# Lab notes: a two-helix face on a glutaredoxin loop

The target is a glutaredoxin from Spirochaetota, a member of a family of small redox proteins. The binder is an 85-residue minibinder. Structures and binding outcomes here are all computed from predicted interfaces; nothing has been measured.

Target sequence: MIQIIGTKKCKETAKAIRSCKERNLAFQFVDLGQRTLSDGEWRSLFSAYSAEDLLDEASAYFIKEGYAWRSYDAAEELVAHPQLLKTPVLRCKGKVHLGYDPAVLTAWGAL

Starting design: SEKEHEKELKEVVREYRKIFSKLLEAVINRMGGGKESRKRLKEIKEKHFKKLVKSLKGSPIEELEKVAEKEQKEFAKELLKALKQ

The two are predicted to dock like this:
């Protein structure tokens, strides 16, 4: 019902998962370490947020690969390298929210 | 300070990356060109973006926007030349 998109190492992703468990909300953890997102899932994210807003400029991969000085298309890079995605991304019934927000999780759990 | 200069430098680079991408997309959309035309236009963007970054790194903080505008105009001129070919 609620999708939590992120990684096991992301502390904010862990907070979102724990919040759902403590509130008895049905959720699916979409682990980017286990699978990539589909074209439909990316389309859903990009319809809610610009690729630039979704791109994590603080991530180790962004810094290591020198993105700050490169010409790139943010959407292309996110699809090719999902580790660039800000996490968690919360998704439910076509709604998308960037970041952990327990109020959003509570509201979406009632849908 | 050196930290504040680099921070502002990165911000200007970020701003103009978006501008260069929008200009390229506008030209691509108008041409409707094939794979080879898109590759040539992307190479022009890459060339000018590298020149932009180099010019900005060599400039004092108060001149960054002025230098970036100049590099944008040079990029736009070469894109227009590519359309005429």
């Amino acid at each position: 019902m609620i999708q939590i998109i992120g990684t096991k190492k992301c502390k904010e992703t862990a907070k979102a998962i724990r919040s759902c468990k403590e509130r008895n909300l049905a959720f699916q953890f979409v682990d980017l370490g286990q699978r990539t997102l589909s074209d439909g899932e990316w389309r859903s994210l990009f319809s809610a947020y610009s690729a630039e807003d979704l791109l994590d400029e603080a991530s180790a991969y962004f810094i290591k690969e020198g993105y700050a000085w490169r010409s790139y298309d943010a959407a292309e890079e996110l699809v090719a390298h999902p580790q660039l995605l800000k996490t968690p991304v919360l998704r439910c019934k076509g709604k998308v929210h960037l970041g952990y927000d327990p109020a959003v999780l509570t509201a979406w759990g009632a849908l | 300070s050196e930290k504040e200069h680099e921070k502002e430098l990165k911000e200007v680079v970020r701003e103009y990356r978006k501008i260069f991408s929008k200009l390229l997309e506008a030209v691509i959309n108008r041409m409707g060109g094939g794979k080879e035309s898109r590759k040539r236009l992307k190479e022009i963007k890459e060339k000018h973006f590298k020149k932009l970054v180099k010019s900005l790194k060599g400039s004092p903080i108060e001149e960054l926007e002025k230098v970036a505008e100049k590099e944008q105009k040079e990029f736009a001129k070469e894109l227009l030349k590519a359309l005429k070919q």

The starting design lays two helices against a small patch of the target. This patch includes target E52, A68, W69 and E76 in helices, and target E57, R70, S71, Y72 and D73 in loops.

Binder helix 1 supplies E6, L9, K10 and V13, which all pack against target W69; K10 also touches A68. Further along, R14 forms a salt bridge with target E57, and K18 packs against E52. R17 hydrogen-bonds to the target backbone at Y67, A68 and R70 and to Y72, whose side it also packs against. From binder helix 2, K45 hydrogen-bonds to target S71, F49 packs over R70 and S71, and K57 reaches W69.

This design is the first current lead.

## Mutant 1: E25D

The mutation E25D leaves predicted affinity about level, and the current lead stays. E25 sits late in binder helix 1 and has no steady contact with the target; D25 has none either. Aspartate keeps the negative charge on a slightly shorter side chain, so a small effect is unsurprising.

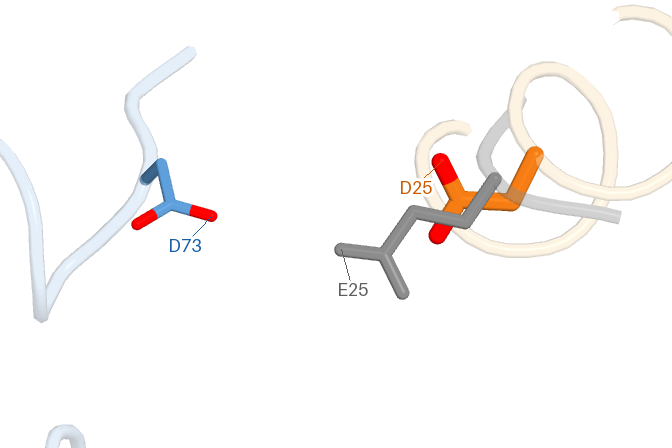
Close-up of E25D, with the old side chain in gray, the new one in orange and target D73 in blue. Only one of the repeated predictions is pictured each time, with dashes for its possible hydrogen bonds; the text goes by what most predictions agree on, which may be fewer bonds.

## Mutant 2: R17H

R17H, in the middle of binder helix 1, is predicted to bind about as well as the current lead, which is kept. R17 hydrogen-bonds to the target backbone at Y67, A68 and R70 and to Y72. H17 gives up that spread but still packs on Y72 and hydrogen-bonds to its backbone. Elsewhere, binder K42 gains a salt bridge with target D73, and K45 a hydrogen bond to the backbone of Y72. Histidine is polar and aromatic, which probably lets it keep a useful hold on Y72.

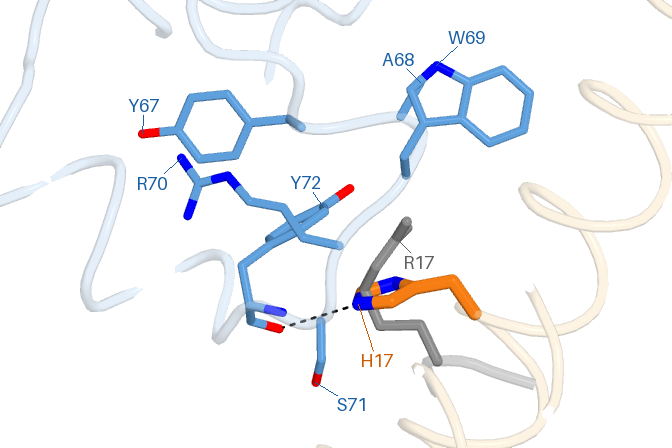
Close-up of R17H with target Y67, A68, W69, R70, S71 and Y72.

## Mutant 3: R17S and E46D

With R17S and E46D together, predicted affinity falls sharply, so the current lead is unchanged. R17 holds the target backbone and Y72, while E46, on binder helix 2, only brushes S71. The model no longer settles on a dependable placement, so neither new side chain can be assigned contacts. Serine is far shorter than arginine and uncharged, and probably cannot replace its reach; still, the pair does not isolate which mutation does the damage.

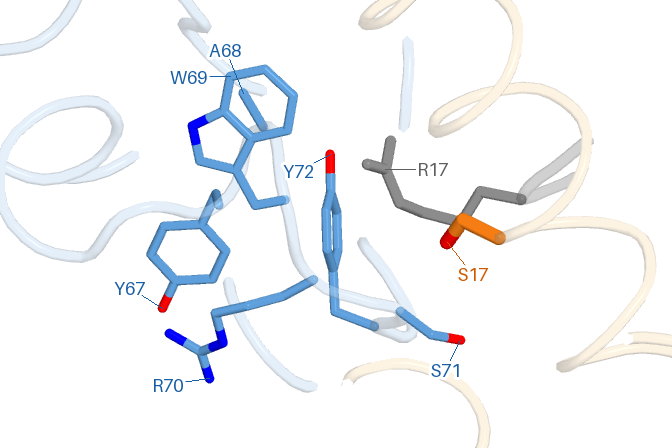
Close-up of R17S with target Y67, A68, W69, R70, S71 and Y72.

## Mutant 4: V13F and R17D

V13F and R17D make the design much less likely to bind, by the model. The current lead stays. V13 packs on target W69, and R17 makes its hydrogen bonds one helical turn further along. Neither replacement has a trustworthy position in the new prediction. R17D swaps a positive charge for a negative one and V13F adds bulk; either could be harmful, and their shares cannot be separated.

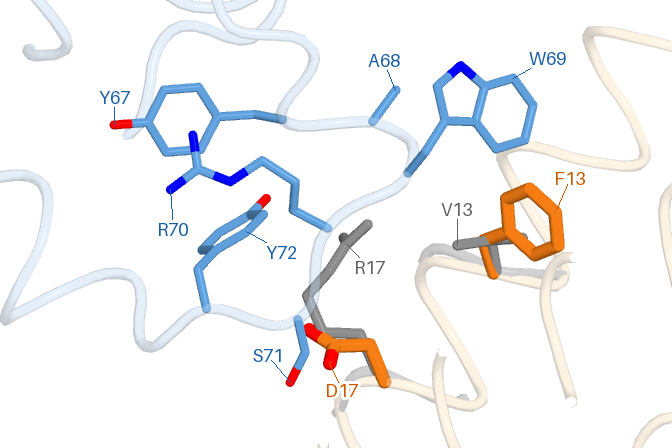
Close-up of V13F and R17D, laid onto the earlier design's pose, with target Y67, A68, W69, R70, S71 and Y72.

## Mutant 5: R17L and K57T

The mutations R17L and K57T bring another large drop in predicted affinity, and the current lead is retained. Before the change, R17 bonds to the target backbone and Y72, while K57, far along binder helix 2, packs on W69. Afterwards the predicted complex is too uncertain to read contacts from. Leucine has size but no polar group in its side chain, so it probably cannot replace R17's hydrogen bonds. The part played by K57T remains open.

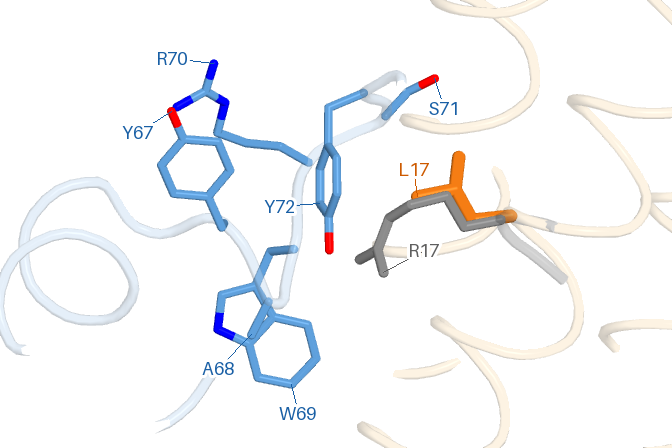
Close-up of R17L, laid onto the earlier design's pose, with target Y67, A68, W69, R70, S71 and Y72.

## Mutant 6: E46D and K57A

E46D and K57A together leave predicted affinity essentially unchanged; the current lead carries on. D46 now hydrogen-bonds to target S71, which E46 only grazed. A57 loses the packing on W69 that K57 provided. The gain and the loss may offset each other, or both may matter little. The contacts alone do not decide.

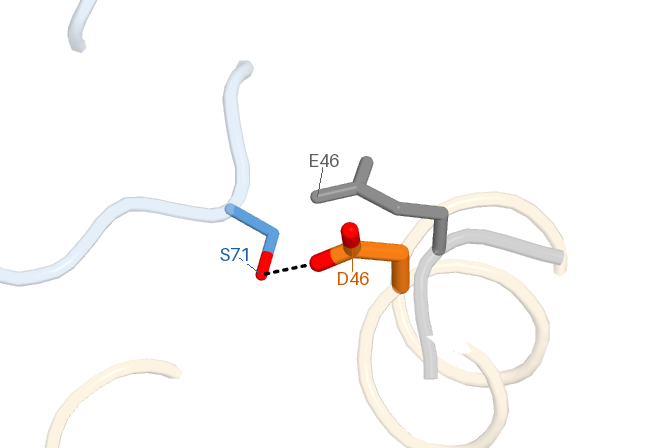
Close-up of E46D with target S71.

## Mutant 7: F49K

The single mutation F49K makes binding far less likely, by the model, so the current lead remains. F49 sits in binder helix 2 and packs on target R70 and S71. With K49, the prediction gives no reliable arrangement of the two proteins. Lysine removes the aromatic ring and places a positive charge near positively charged R70, a likely reason for the loss. Because this mutation stands alone, the fall belongs to it.

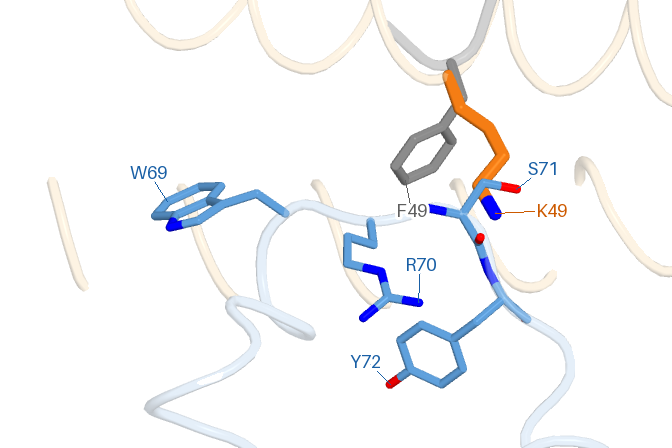
Close-up of F49K, laid onto the earlier design's pose, with target W69, R70, S71 and Y72.

## Mutant 8: E46D and K57M

E46D and K57M give a predicted affinity on a par with the current lead, which does not change. D46 again hydrogen-bonds to target S71, and M57 packs on W69 as K57 did. R17 loses its hydrogen bond to Y72. Methionine's long, nonpolar side chain plausibly preserves the packing, but that brings no clear predicted gain.

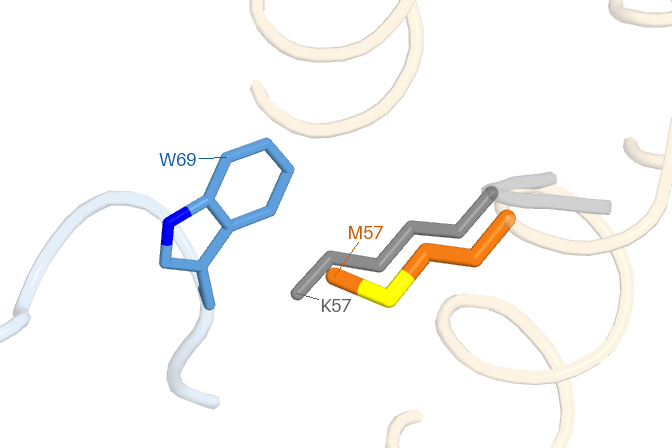
Close-up of K57M with target W69.

## Mutant 9: E6L

For E6L, the model sees no meaningful difference in binding, and the current lead is kept. E6, near the start of binder helix 1, packs on target W69, and so does L6. Exchanging a charged side chain for a greasy one leaves the recorded contact in place, which probably explains the flat result.

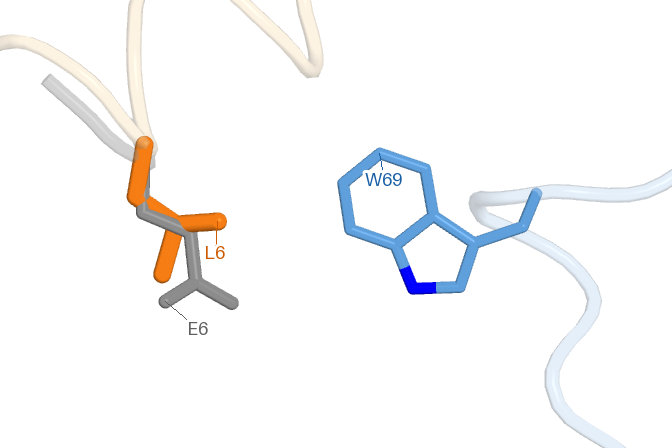
Close-up of E6L with target W69.

## Mutant 10: R17H and F49K

Combining R17H with F49K sends predicted affinity down steeply; the current lead holds. R17 supplies hydrogen bonds and F49 packs on target R70 and S71, but the new complex has no dependable placement. H17 was tolerated alone and K49 was not, so K49 is the likelier cause. Its added positive charge near R70 again fits the loss.

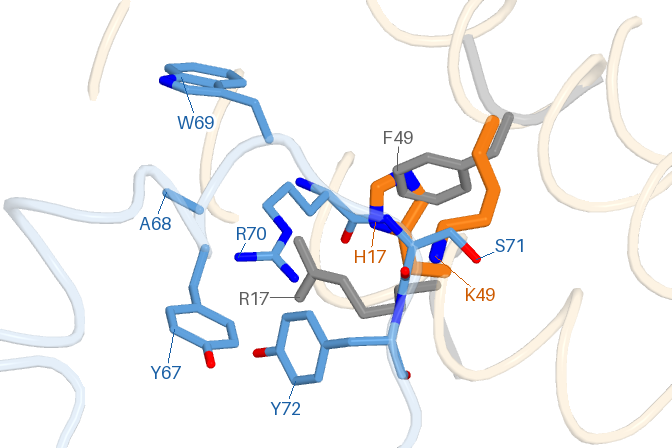
Close-up of R17H and F49K, laid onto the earlier design's pose, with target Y67, A68, W69, R70, S71 and Y72.

## Mutant 11: K45R

K45R raises predicted affinity and becomes the current lead. On binder helix 2, K45 hydrogen-bonds to target S71; R45 instead forms a salt bridge with D73, and neighboring K42 gains one too. Arginine keeps the positive charge, which suits acidic D73, and this is a reasonable though unproven source of the gain.

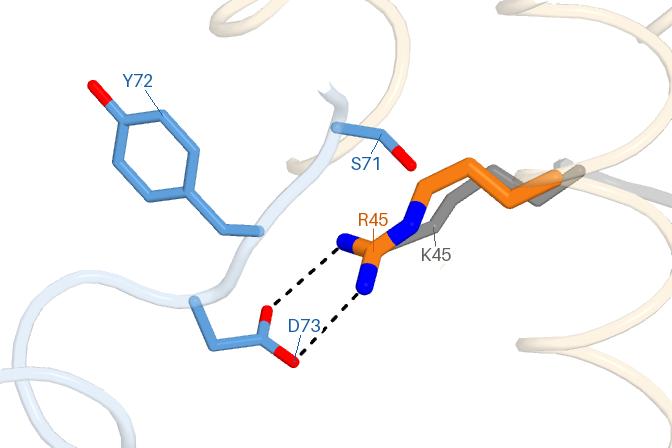
Close-up of K45R with target S71, Y72 and D73.

## Mutant 12: R14S and K42L

Built on R45, the pair R14S and K42L is predicted to bind far less well, and the current lead stays. R14's salt bridge with target E57 shrinks to a glancing touch from S14. K42 bridges D73 and E76, whereas L42 has no steady contact, and R45 also loses its bridge to D73. Both mutations remove positive charge facing an acidic target patch, a likely problem, but the two effects are not separated.

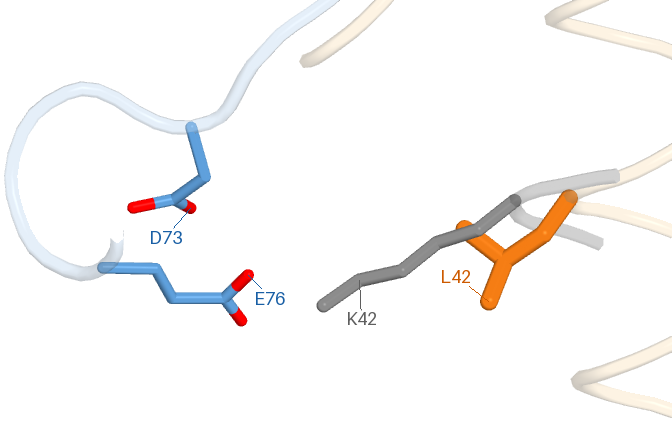
Close-up of K42L with target D73 and E76.

## Mutant 13: L9F and F49N

L9F and F49N together cost a great deal of predicted affinity, leaving the current lead in place. L9 packs on target W69, and F49 on R70 and S71. No steady binding arrangement emerges for the new pair. Asparagine is polar but lacks an aromatic ring, which may weaken the packing at position 49; the added bulk of F9 could also contribute.

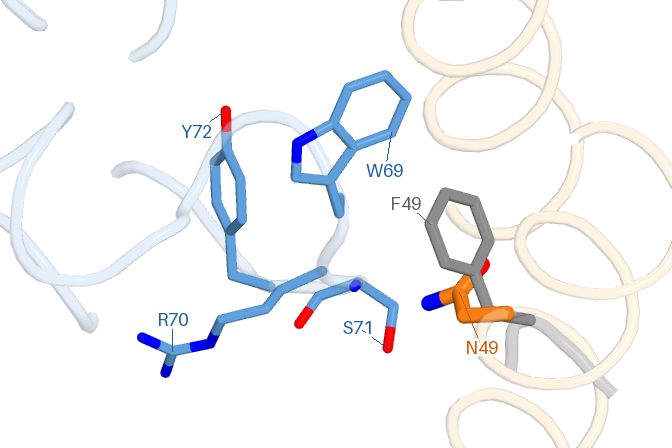
Close-up of F49N, laid onto the earlier design's pose, with target W69, R70, S71 and Y72.

## Mutant 14: K10A and K42P

With K10A and K42P, the design becomes much less likely to bind, by the model; the current lead is unchanged. K10 packs on target W69, but A10 hardly reaches it. P42 loses K42's salt bridges with D73 and E76, and R45's bridge to D73 disappears as well. Proline commonly disrupts helices and carries no charge, so K42P is a plausible culprit, though K10A may share the blame.

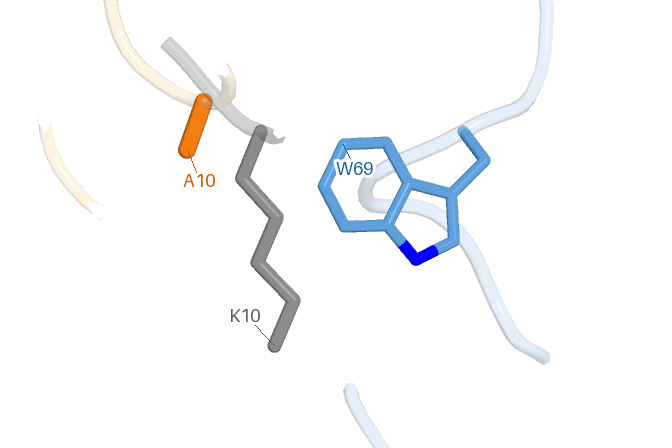
Close-up of K10A with target W69.

## Mutant 15: E6Y and F49Y

E6Y and F49Y lower predicted affinity, a plain loss rather than a collapse, and the current lead stays. Y6 packs on target W69 more firmly than E6, and Y49 covers W69, R70 and S71. R14 adds packing on E57. Meanwhile R17 trades its hydrogen bonds to the backbone of Y67, A68 and R70 for a salt bridge with E52. More aromatic contact does not bring a better prediction here, and the contacts do not clearly show why.

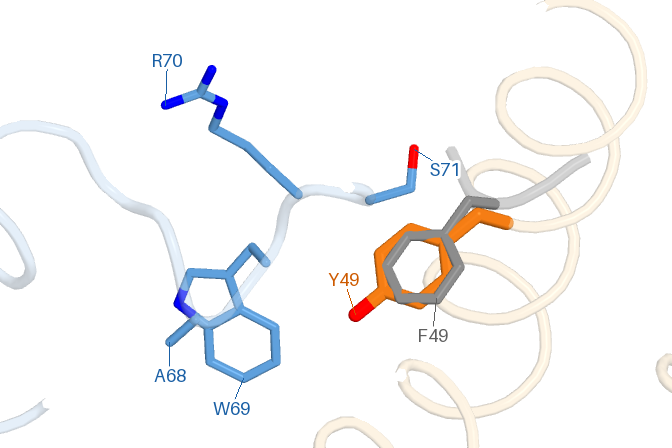
Close-up of F49Y with target A68, W69, R70 and S71.

## Mutant 16: L9K and F49H

L9K and F49H improve predicted affinity, and both mutations carry forward in the new current lead. K9 still packs on target W69. H49 keeps the packing on R70 and S71 and adds hydrogen bonds to the backbone of W69, R70 and S71. R17 makes the same trade as in the previous mutant, so that shift alone does not explain a loss. Histidine's mix of ring and polarity probably suits this spot, though L9K may also help.

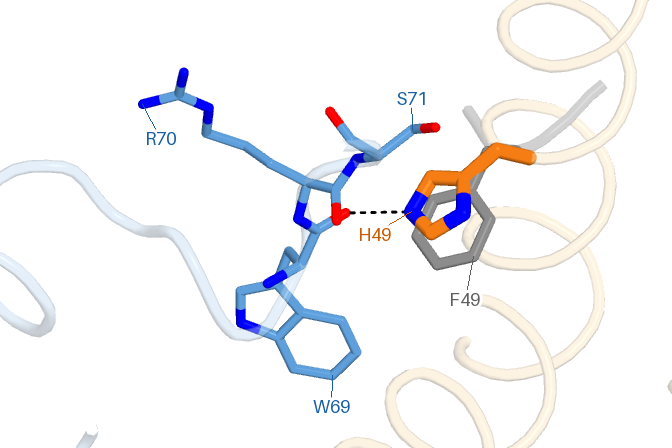
Close-up of F49H with target W69, R70 and S71.

## Mutant 17: R14K and S21N

R14K and S21N make the design more likely to bind, by the model, and together they form the new current lead. K14 preserves both the packing and the salt bridge with target E57. N21 hydrogen-bonds to the backbone of Y72, where S21 made only slight contact. K42 and R45 lose their bridges to D73, so those links are not required for a better prediction. N21's longer polar side chain may help, but the pair leaves credit undivided.

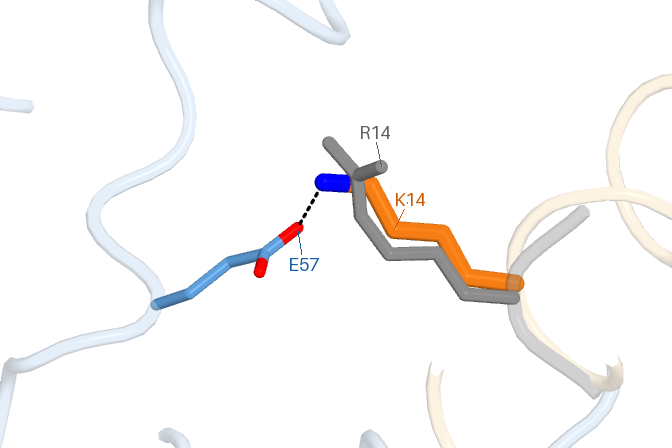
Close-up of R14K with target E57.

## The final design

The last current lead is the overall best, with a predicted affinity far above the starting design's. It carries L9K, R14K, S21N, K45R and F49H.

Final sequence: SEKEHEKEKKEVVKEYRKIFNKLLEAVINRMGGGKESRKRLKEIREKHHKKLVKSLKGSPIEELEKVAEKEQKEFAKELLKALKQ

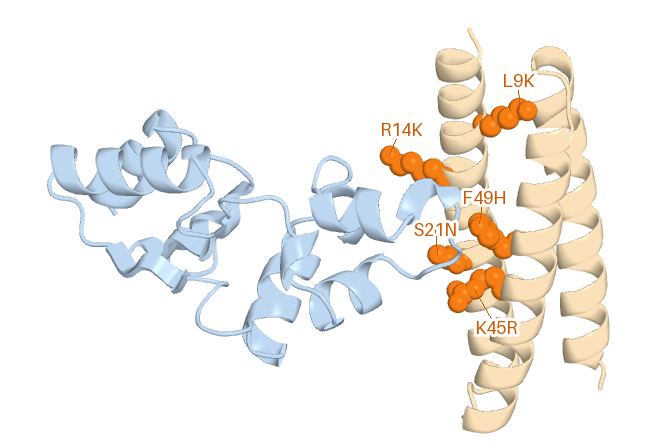
The whole final complex, with the target in pale blue, the binder in pale orange and the side chains that differ from the start as orange spheres.

## What this target wants from a binder

The predictions favor a helix that covers target W69 while placing polar and positive side chains around it. In the final model, binder E6, K9, K10, V13, V53 and K57 all pack on W69. That surface accepts varied chemistry: leucine is tolerated at position 6, and alanine or methionine at 57 when paired with E46D. More bulk is not a dependable improvement.

Position 49 is the clearest demand. It favors a side chain that can pack on R70 and S71 and also hydrogen-bond to the nearby backbone, as histidine does. Lysine there is best avoided; asparagine and tyrosine appear only in losing pairs, so the case against them is weaker.

At position 17, arginine or histidine keeps polar contact with Y72. Serine, aspartate and leucine all accompany large predicted losses, but always beside another mutation.

Positive charge suits position 14, facing E57, and position 42, facing E76. Arginine is favored over lysine at 45, even though its contact shifts between D73 and S71. Asparagine at 21 offers a hydrogen bond to the backbone of Y72, with its separate benefit unproven. The safest course, by these predictions, is to keep the polar and charged anchors around W69 and avoid trading them for short or purely greasy side chains.